User: The target is the secretion system C-terminal sorting domain-containing protein from Hymenobacter.

Target sequence: MSIPAAIAQPATKPTAKTALEEKSLLVFPNPSTGIVHISISGAEGRKMELRILNVIGTVIYRESLTELNDRFTKTLDLSKFASGLYYVKLESDESSTMRKLVIR

Starting nanobody, numbered sequentially along the chain: QVQLVESGGGMVQPGGSLRLSCAASGFIVISSTMSWVRRAPGKGPEWVSSILSGGGERLYADSVKGRFTISRDNAKNTLYLQMNSLKPEDTALYYCAKDKLTANGMSLDWGQGTQVTVSS

Folding the sequences together gives this model.
Amino acid sequence: MSIPAAIAQPATKPTAKTALEEKSLLVFPNPSTGIVHISISGAEGRKMELRILNVIGTVIYRESLTELNDRFTKTLDLSKFASGLYYVKLESDESSTMRKLVIR
Amino acid sequence: QVQLVESGGGMVQPGGSLRLSCAASGFIVISSTMSWVRRAPGKGPEWVSSILSGGGERLYADSVKGRFTISRDNAKNTLYLQMNSLKPEDTALYYCAKDKLTANGMSLDWGQGTQVTVSS
Repeated sequence: MSIPAAIAQPATKPTAKTALEEKSLLVFPNPSTGIVHISISGAEGRKMELRILNVIGTVIYRESLTELNDRFTKTLDLSKFASGLYYVKLESDESSTMRKLVIR
Repeated sequence: QVQLVESGGGMVQPGGSLRLSCAASGFIVISSTMSWVRRAPGKGPEWVSSILSGGGERLYADSVKGRFTISRDNAKNTLYLQMNSLKPEDTALYYCAKDKLTANGMSLDWGQGTQVTVSS
């Protein structure tokens, strides 16, 4: 007699904390000369936090997003920051997504 | 587990050169974005240079462009920083760093650092 109970539970583990797909956050152009467009989709009904960090982990931009319906689009002027590598992070209480951004 | 060991620091006069090395283990350097970060006495950390994973695009802080060159030797799993035309403001503890995403943000794995002192 065997009980395949372990098979019955695989769907509850893998993906709830990663439900925010990588395609839900777009950052362009990349590389950028300083003007950056950020597009977020699929985050409706959630509180999200958008951060941009330098390589050292310093937050250079932060915005709380609380009334997302279907698609959020934002244009940021980051030309005052030095050329280099940055990270754009989108986070909720259940998931996070990150994109590398190069500013030239 | 990730280990990074920096070496090659020392004392040099202004205008001199040094080559820093970073021996890496626990991961493959070509598969990660690797960075050099420095801390001058009494100051916070400052990003110096990065080499991106894969194709290896190289990025430099404005203060070091034209003077420093980041590179890697994939066979030795080692990252380098060639530093030329050194200035007193380059005096710092230099760290080799690998990026790491955590639940609360982005952080770096880094070594103990190697001291560079540029002085007359």

Advisor: All structures and binding outcomes here are computed predictions, not measurements.

User: What happens with the binder replacements S35N, S50G and M106L?

Advisor: S35 in CDR1 grazes target V55, S50 in CDR2 grazes target V55 and L85, and M106 in CDR3 rests against target V55 and Y87. Computed binding is about unchanged, so the start remains the running best. N35 sits more closely against V55, but G50 has no stable contact, L106 keeps only Y87, and binder W47 loses target I56. The gain may offset the losses.

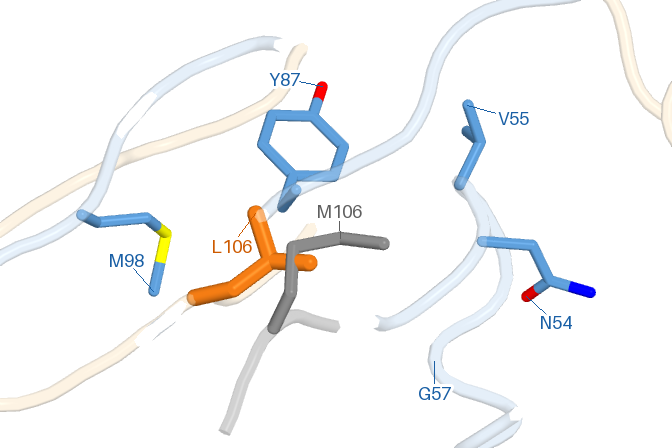
M106L near target V55, Y87 and M98, with the old side chain gray, the new one orange and target residues blue. Only one of the repeated predictions is pictured each time, with dashes for its possible hydrogen bonds; the text counts only contacts that most of the models share.

User: How about L52W, D99V and G105D?

Advisor: L52 in CDR2 lies against target L85. In CDR3, D99 hydrogen-bonds to target Y87 and forms a salt bridge with target K100, while G105 skims target K89. Computed binding goes down sharply, and no reliable pose emerges. Valine cannot make either of the aspartate's polar bonds, a plausible cause that this trial does not isolate.

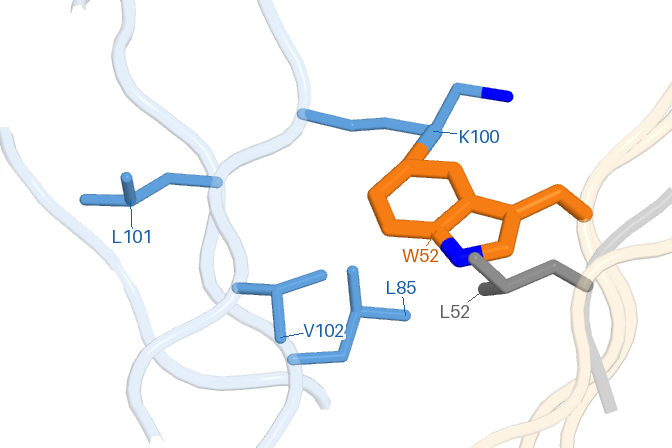
L52W beside target L85, K100 and V102.

User: What does T33N do alone?

Advisor: T33 in CDR1 hydrogen-bonds to target K100. The variant underperforms badly in silico and cannot be placed with confidence. Asparagine can also form hydrogen bonds, so the position probably depends on threonine's particular reach and branched shape.

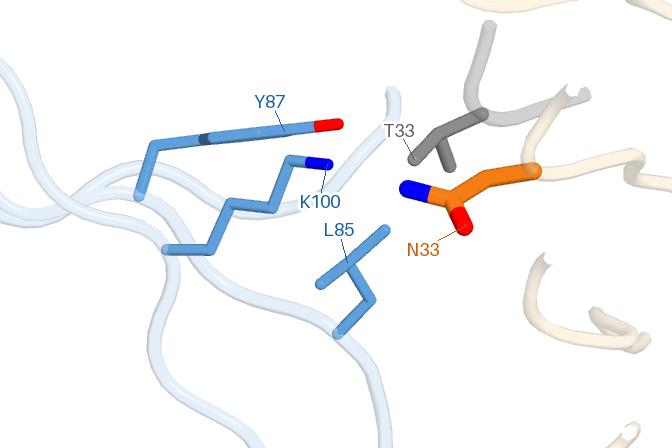
T33N with target L85, Y87 and K100.

User: And T33E with S50W and M106Y?

Advisor: T33 bonds to target K100, S50 lightly touches target V55 and L85, and M106 leans on target V55 and Y87. Computed binding goes far down, leaving no trustworthy complex to inspect. Glutamate might seem a good partner for lysine, but all three side chains grow, and crowding may outweigh any attraction.

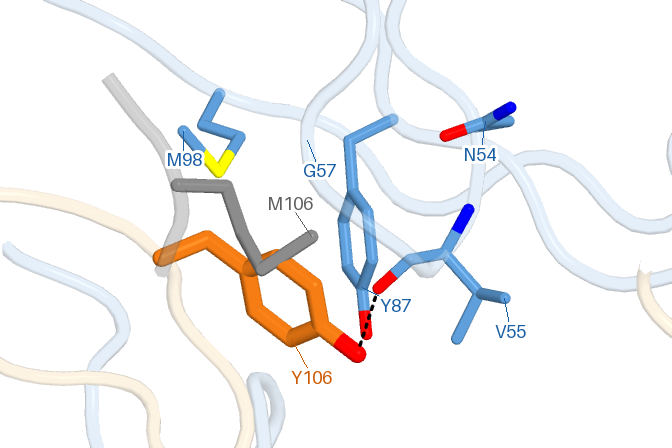
M106Y among target V55, Y87 and M98.

User: What comes of L101F?

Advisor: Binder L101, in CDR3, contacts target M98. This variant is roughly level with the running best in silico and is not kept. F101 reaches target Y87 as well as M98, and the pose shifts. The ring seems to be accommodated by rearrangement, with no net benefit.

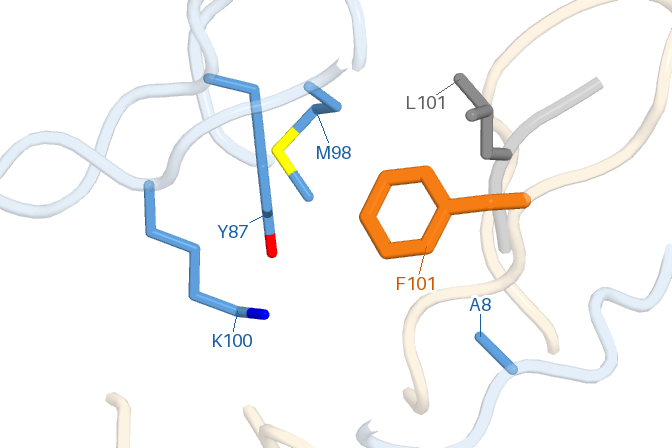
L101F near target Y87 and M98, with the old binder laid onto the new pose.

User: What about E57W, D99L and M106L together?

Advisor: E57 in CDR2 forms a salt bridge with target R104, D99 engages target Y87 and K100, and M106 meets target V55 and Y87. Computed binding goes down steeply, with no dependable pose. M106L is tolerated in the first combination, so suspicion falls on removing two acids that pair with positive target residues.

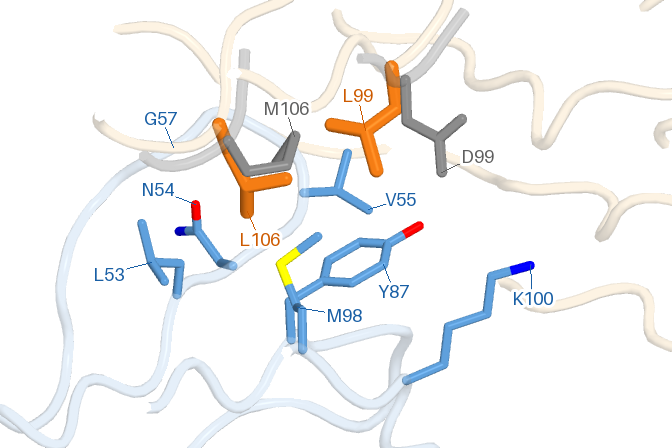
M106L and D99L with target V55, Y87, M98 and K100.

User: How does D99G fare by itself?

Advisor: D99 links target Y87 and K100 through its carboxylate. The variant underperforms by a wide margin in silico, and its placement is uncertain. This single replacement shows that the position matters, probably because of those polar bonds, although glycine could also loosen CDR3.

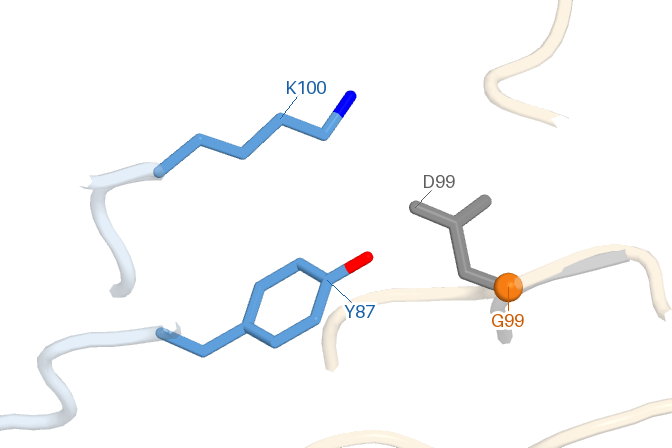
D99G near target Y87 and K100, with the variant laid onto the earlier design's pose.

User: What follows from S35R, E57K and G105Y?

Advisor: S35 and G105 only brush target V55 and K89, respectively, while E57 pairs with target R104. Computed binding goes down heavily, and no convincing pose is found. Lysine would face a like charge at R104, and arginine would bring bulk and charge beside hydrophobic V55. Either could hurt, as could the tyrosine.

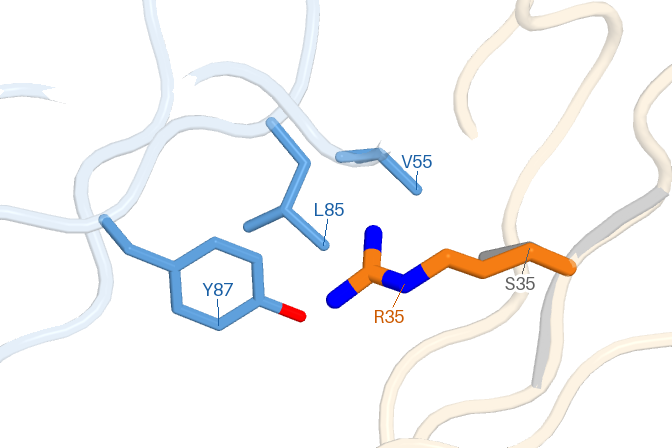
S35R near target V55, L85 and Y87, with the variant laid onto the earlier design's pose.

User: And L52Y on its own?

Advisor: L52 makes a hydrophobic contact with target L85. In silico the variant greatly underperforms, with no pose firm enough to read contacts from. The likely difficulty is fitting a long, rigid ring into space that suits leucine.

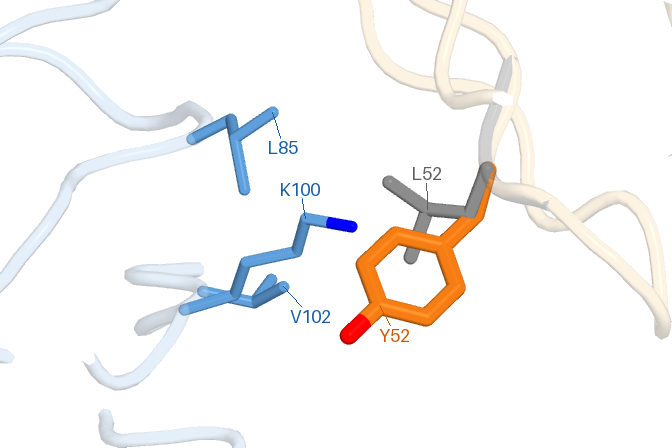
L52Y near target L85, K100 and V102, with the variant laid onto the earlier design's pose.

User: What does D99E do?

Advisor: D99 holds target Y87 by a hydrogen bond and target K100 by a salt bridge. Computed binding goes up, and this becomes the running best. E99 keeps both bonds and also lies against the Y87 ring, although binder L101 eases away from target M98. The extra methylene probably improves the fit while preserving the charge that glycine, valine and leucine lack.

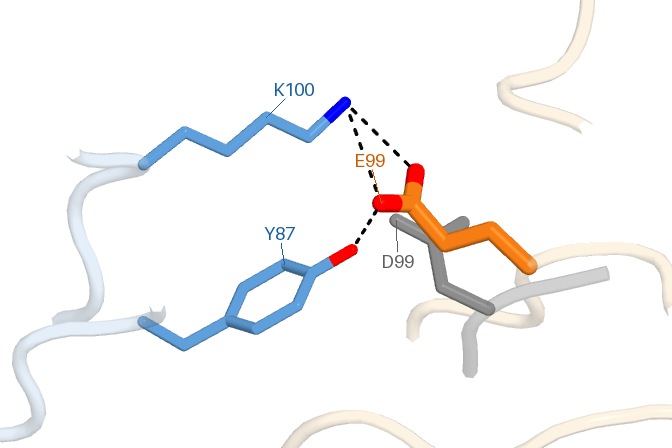
D99E with target Y87 and K100.

User: On that background, what about S53E, A103S and G105E?

Advisor: S53 in CDR2 has no stable target contact, A103 in CDR3 makes a backbone hydrogen bond to target S96, and G105 skims target K89 and M98. The variant outperforms the running best in silico, so all three replacements carry forward. E53 forms a salt bridge with target K100, E105 forms one with K89, and binder L101 settles against target Y87. S103 only grazes target S96, T97 and M98. Charge pairing is the likely benefit, but no replacement can be credited alone.

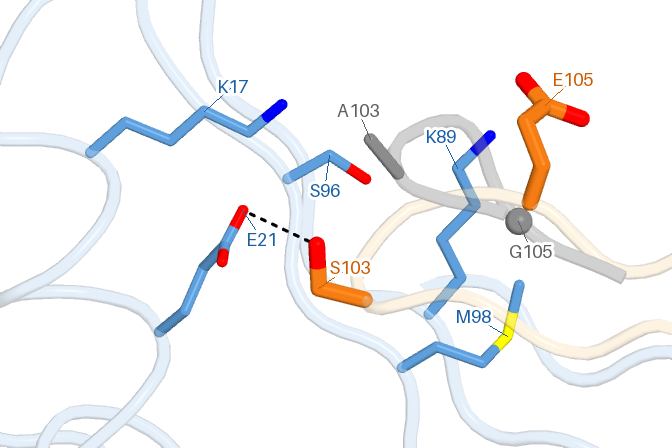
A103S and G105E near target K89, S96 and M98, with the old binder laid onto the new pose.

User: How do L52S, E57I and L101W compare?

Advisor: L52 now lightly touches target L85 and V102, E57 pairs with target R104, and binder L101 rests on target Y87. Computed binding goes down. W101 covers target Y87 and M98, and binder L59 gains target G84, but S52 has no lasting contact and I57 only brushes target P31, V102 and R104. Binder E53 also loses its salt bridge, while binder W47 and M106 lose target I56 and V55, respectively. The added packing apparently cannot repay these losses.

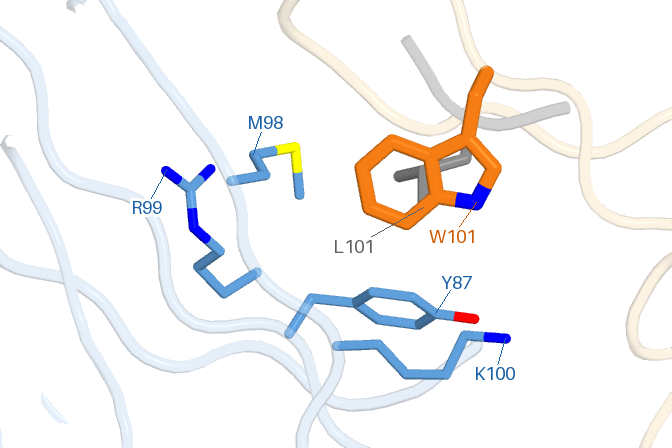
L101W beside target Y87, M98 and K100.

User: What if L52W is the only replacement?

Advisor: L52 sits at the edge of target L85 and V102. Computed binding goes down sharply. W52 does press against V102, but binder M106 loses target V55. As with tyrosine, a large ring here may disturb how the rest of the binder sits, even though it adds a local contact.

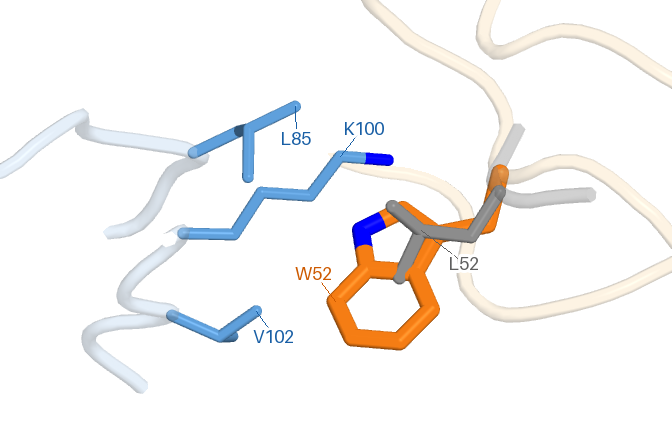
L52W with target L85, K100 and V102.

User: And N104S, E105S and M106F?

Advisor: N104 in CDR3 rests on target S96 and has a backbone hydrogen bond to target K89. E105 pairs with K89, and M106 contacts target V55 and Y87. Computed binding holds about steady, and the running best stays. S104 keeps the S96 contact and moves its backbone bond there. S105 gives up the salt bridge and merely skims target M98, while F106 adds M98 to its packing. Either the changes balance or that bridge contributes little.

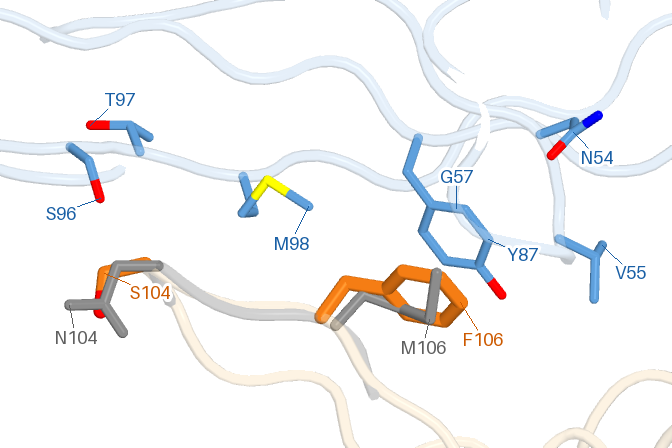
M106F and N104S near target V55, Y87, S96 and M98.

User: What happens with S35R, E57V and L101K?

Advisor: S35 grazes target V55, E57 bridges to target R104, and binder L101 lies on target Y87. The variant severely underperforms in silico and has no credible pose. Like the earlier S35R combination, it removes an acid and adds positive charge against a lysine-rich surface. Repulsion is plausible, though the individual effects are unresolved.

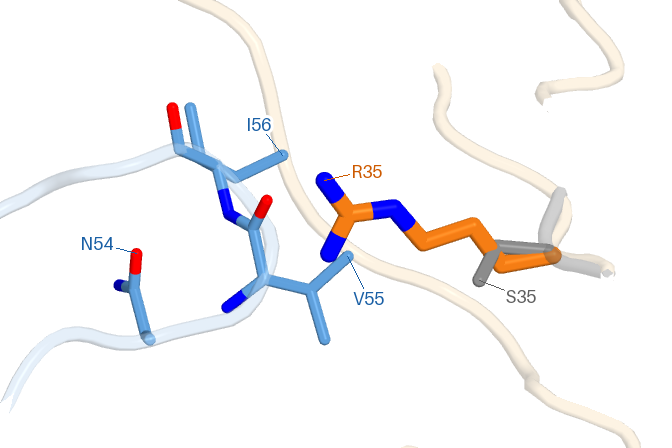
S35R near target N54, V55 and I56, with the variant laid onto the earlier design's pose.

User: How about S50L, L52I and S103M?

Advisor: All three make only light contacts: S50 with target V55 and L85, L52 with target L85 and V102, and S103 with target S96, T97 and M98. This combination underperforms in silico. L50 nestles against L85, while I52 just reaches V102 and M103 brushes target K17. Binder V37 loses target I56, and binder L101 loses target Y87, suggesting that the added bulk unsettles packing elsewhere.

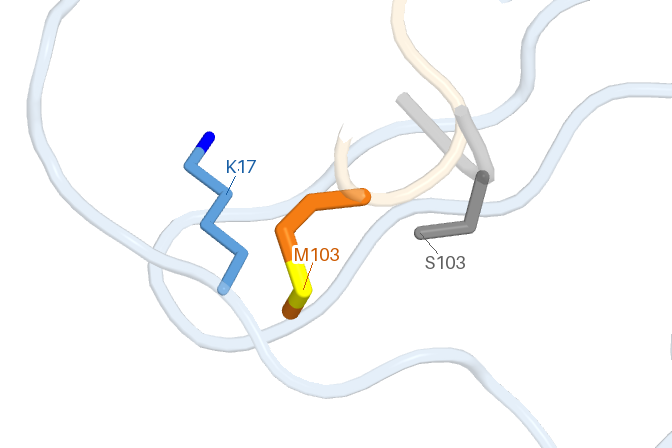
S103M near target K17, with the old binder laid onto the new pose.

User: What do S31D, S103A and N104E give?

Advisor: S31 in CDR1 has no consistent target contact, and S103 skims target S96, T97 and M98. N104 rests on S96 and bonds through the backbone to target K89. Computed binding goes up, making this the running best. A103 regains its backbone hydrogen bond to S96 and tucks against target A19. E104 lies along target A16 and K17, hydrogen-bonds to the K17 backbone, and makes backbone bonds to K89 and S96. Tying CDR3 to this target loop probably helps, though the replacements are not tested separately. D31 has no stable contact to explain any contribution of its own.

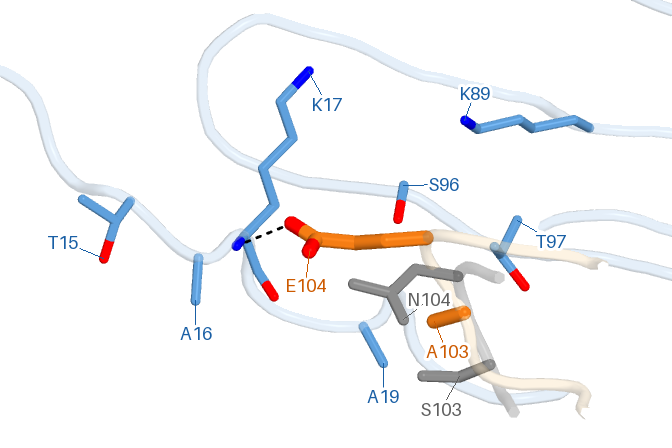
N104E and S103A with target A16, K17, A19, K89 and S96.

User: Which design ranks highest overall?

Advisor: The one carrying S31D, S53E, D99E, N104E and G105E, with position 103 back at alanine. It far outperforms the start in silico, and its interface is predicted with confidence.

Its sequence: QVQLVESGGGMVQPGGSLRLSCAASGFIVIDSTMSWVRRAPGKGPEWVSSILEGGGERLYADSVKGRFTISRDNAKNTLYLQMNSLKPEDTALYYCAKEKLTAEEMSLDWGQGTQVTVSS

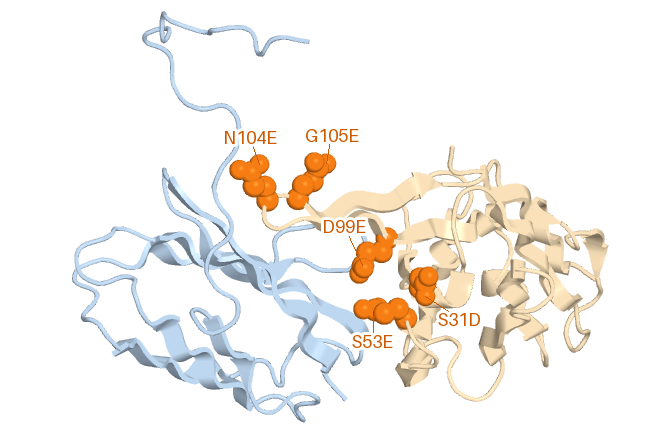
The whole final complex, with the target pale blue, the binder pale orange and side chains that differ from the start as orange spheres.

User: What does this target want from a binder?

Advisor: The predictions favor acidic side chains around a preserved hydrophobic patch. Target K100 is met by binder T33, E53 and E99, and target R104 by binder E57. Single replacements give the clearest evidence: threonine is preferred to asparagine at 33, and glutamate to aspartate at 99, with glycine far behind. The case for E105 is weaker, since its salt bridge is not among the final contacts.

For packing, the favored design keeps binder V37, P45 and W47 on target I56, and binder W47, M106 and L108 on target V55. Binder L59 covers target L85 and V102, and binder L101 covers target Y87 and M98. Phenylalanine is tolerated at 101, as are leucine and phenylalanine at 106 in the combinations tried. A small A103 and a longer E104 extend CDR3's contacts to the target loop around K17.

The predictions disfavor aromatic rings in place of binder L52 and loss of the acid at 99. With less certainty, because these changes come only in combinations, they also disfavor losing E57, putting bulk at 50, and adding positive charge at 35, 57 or 101.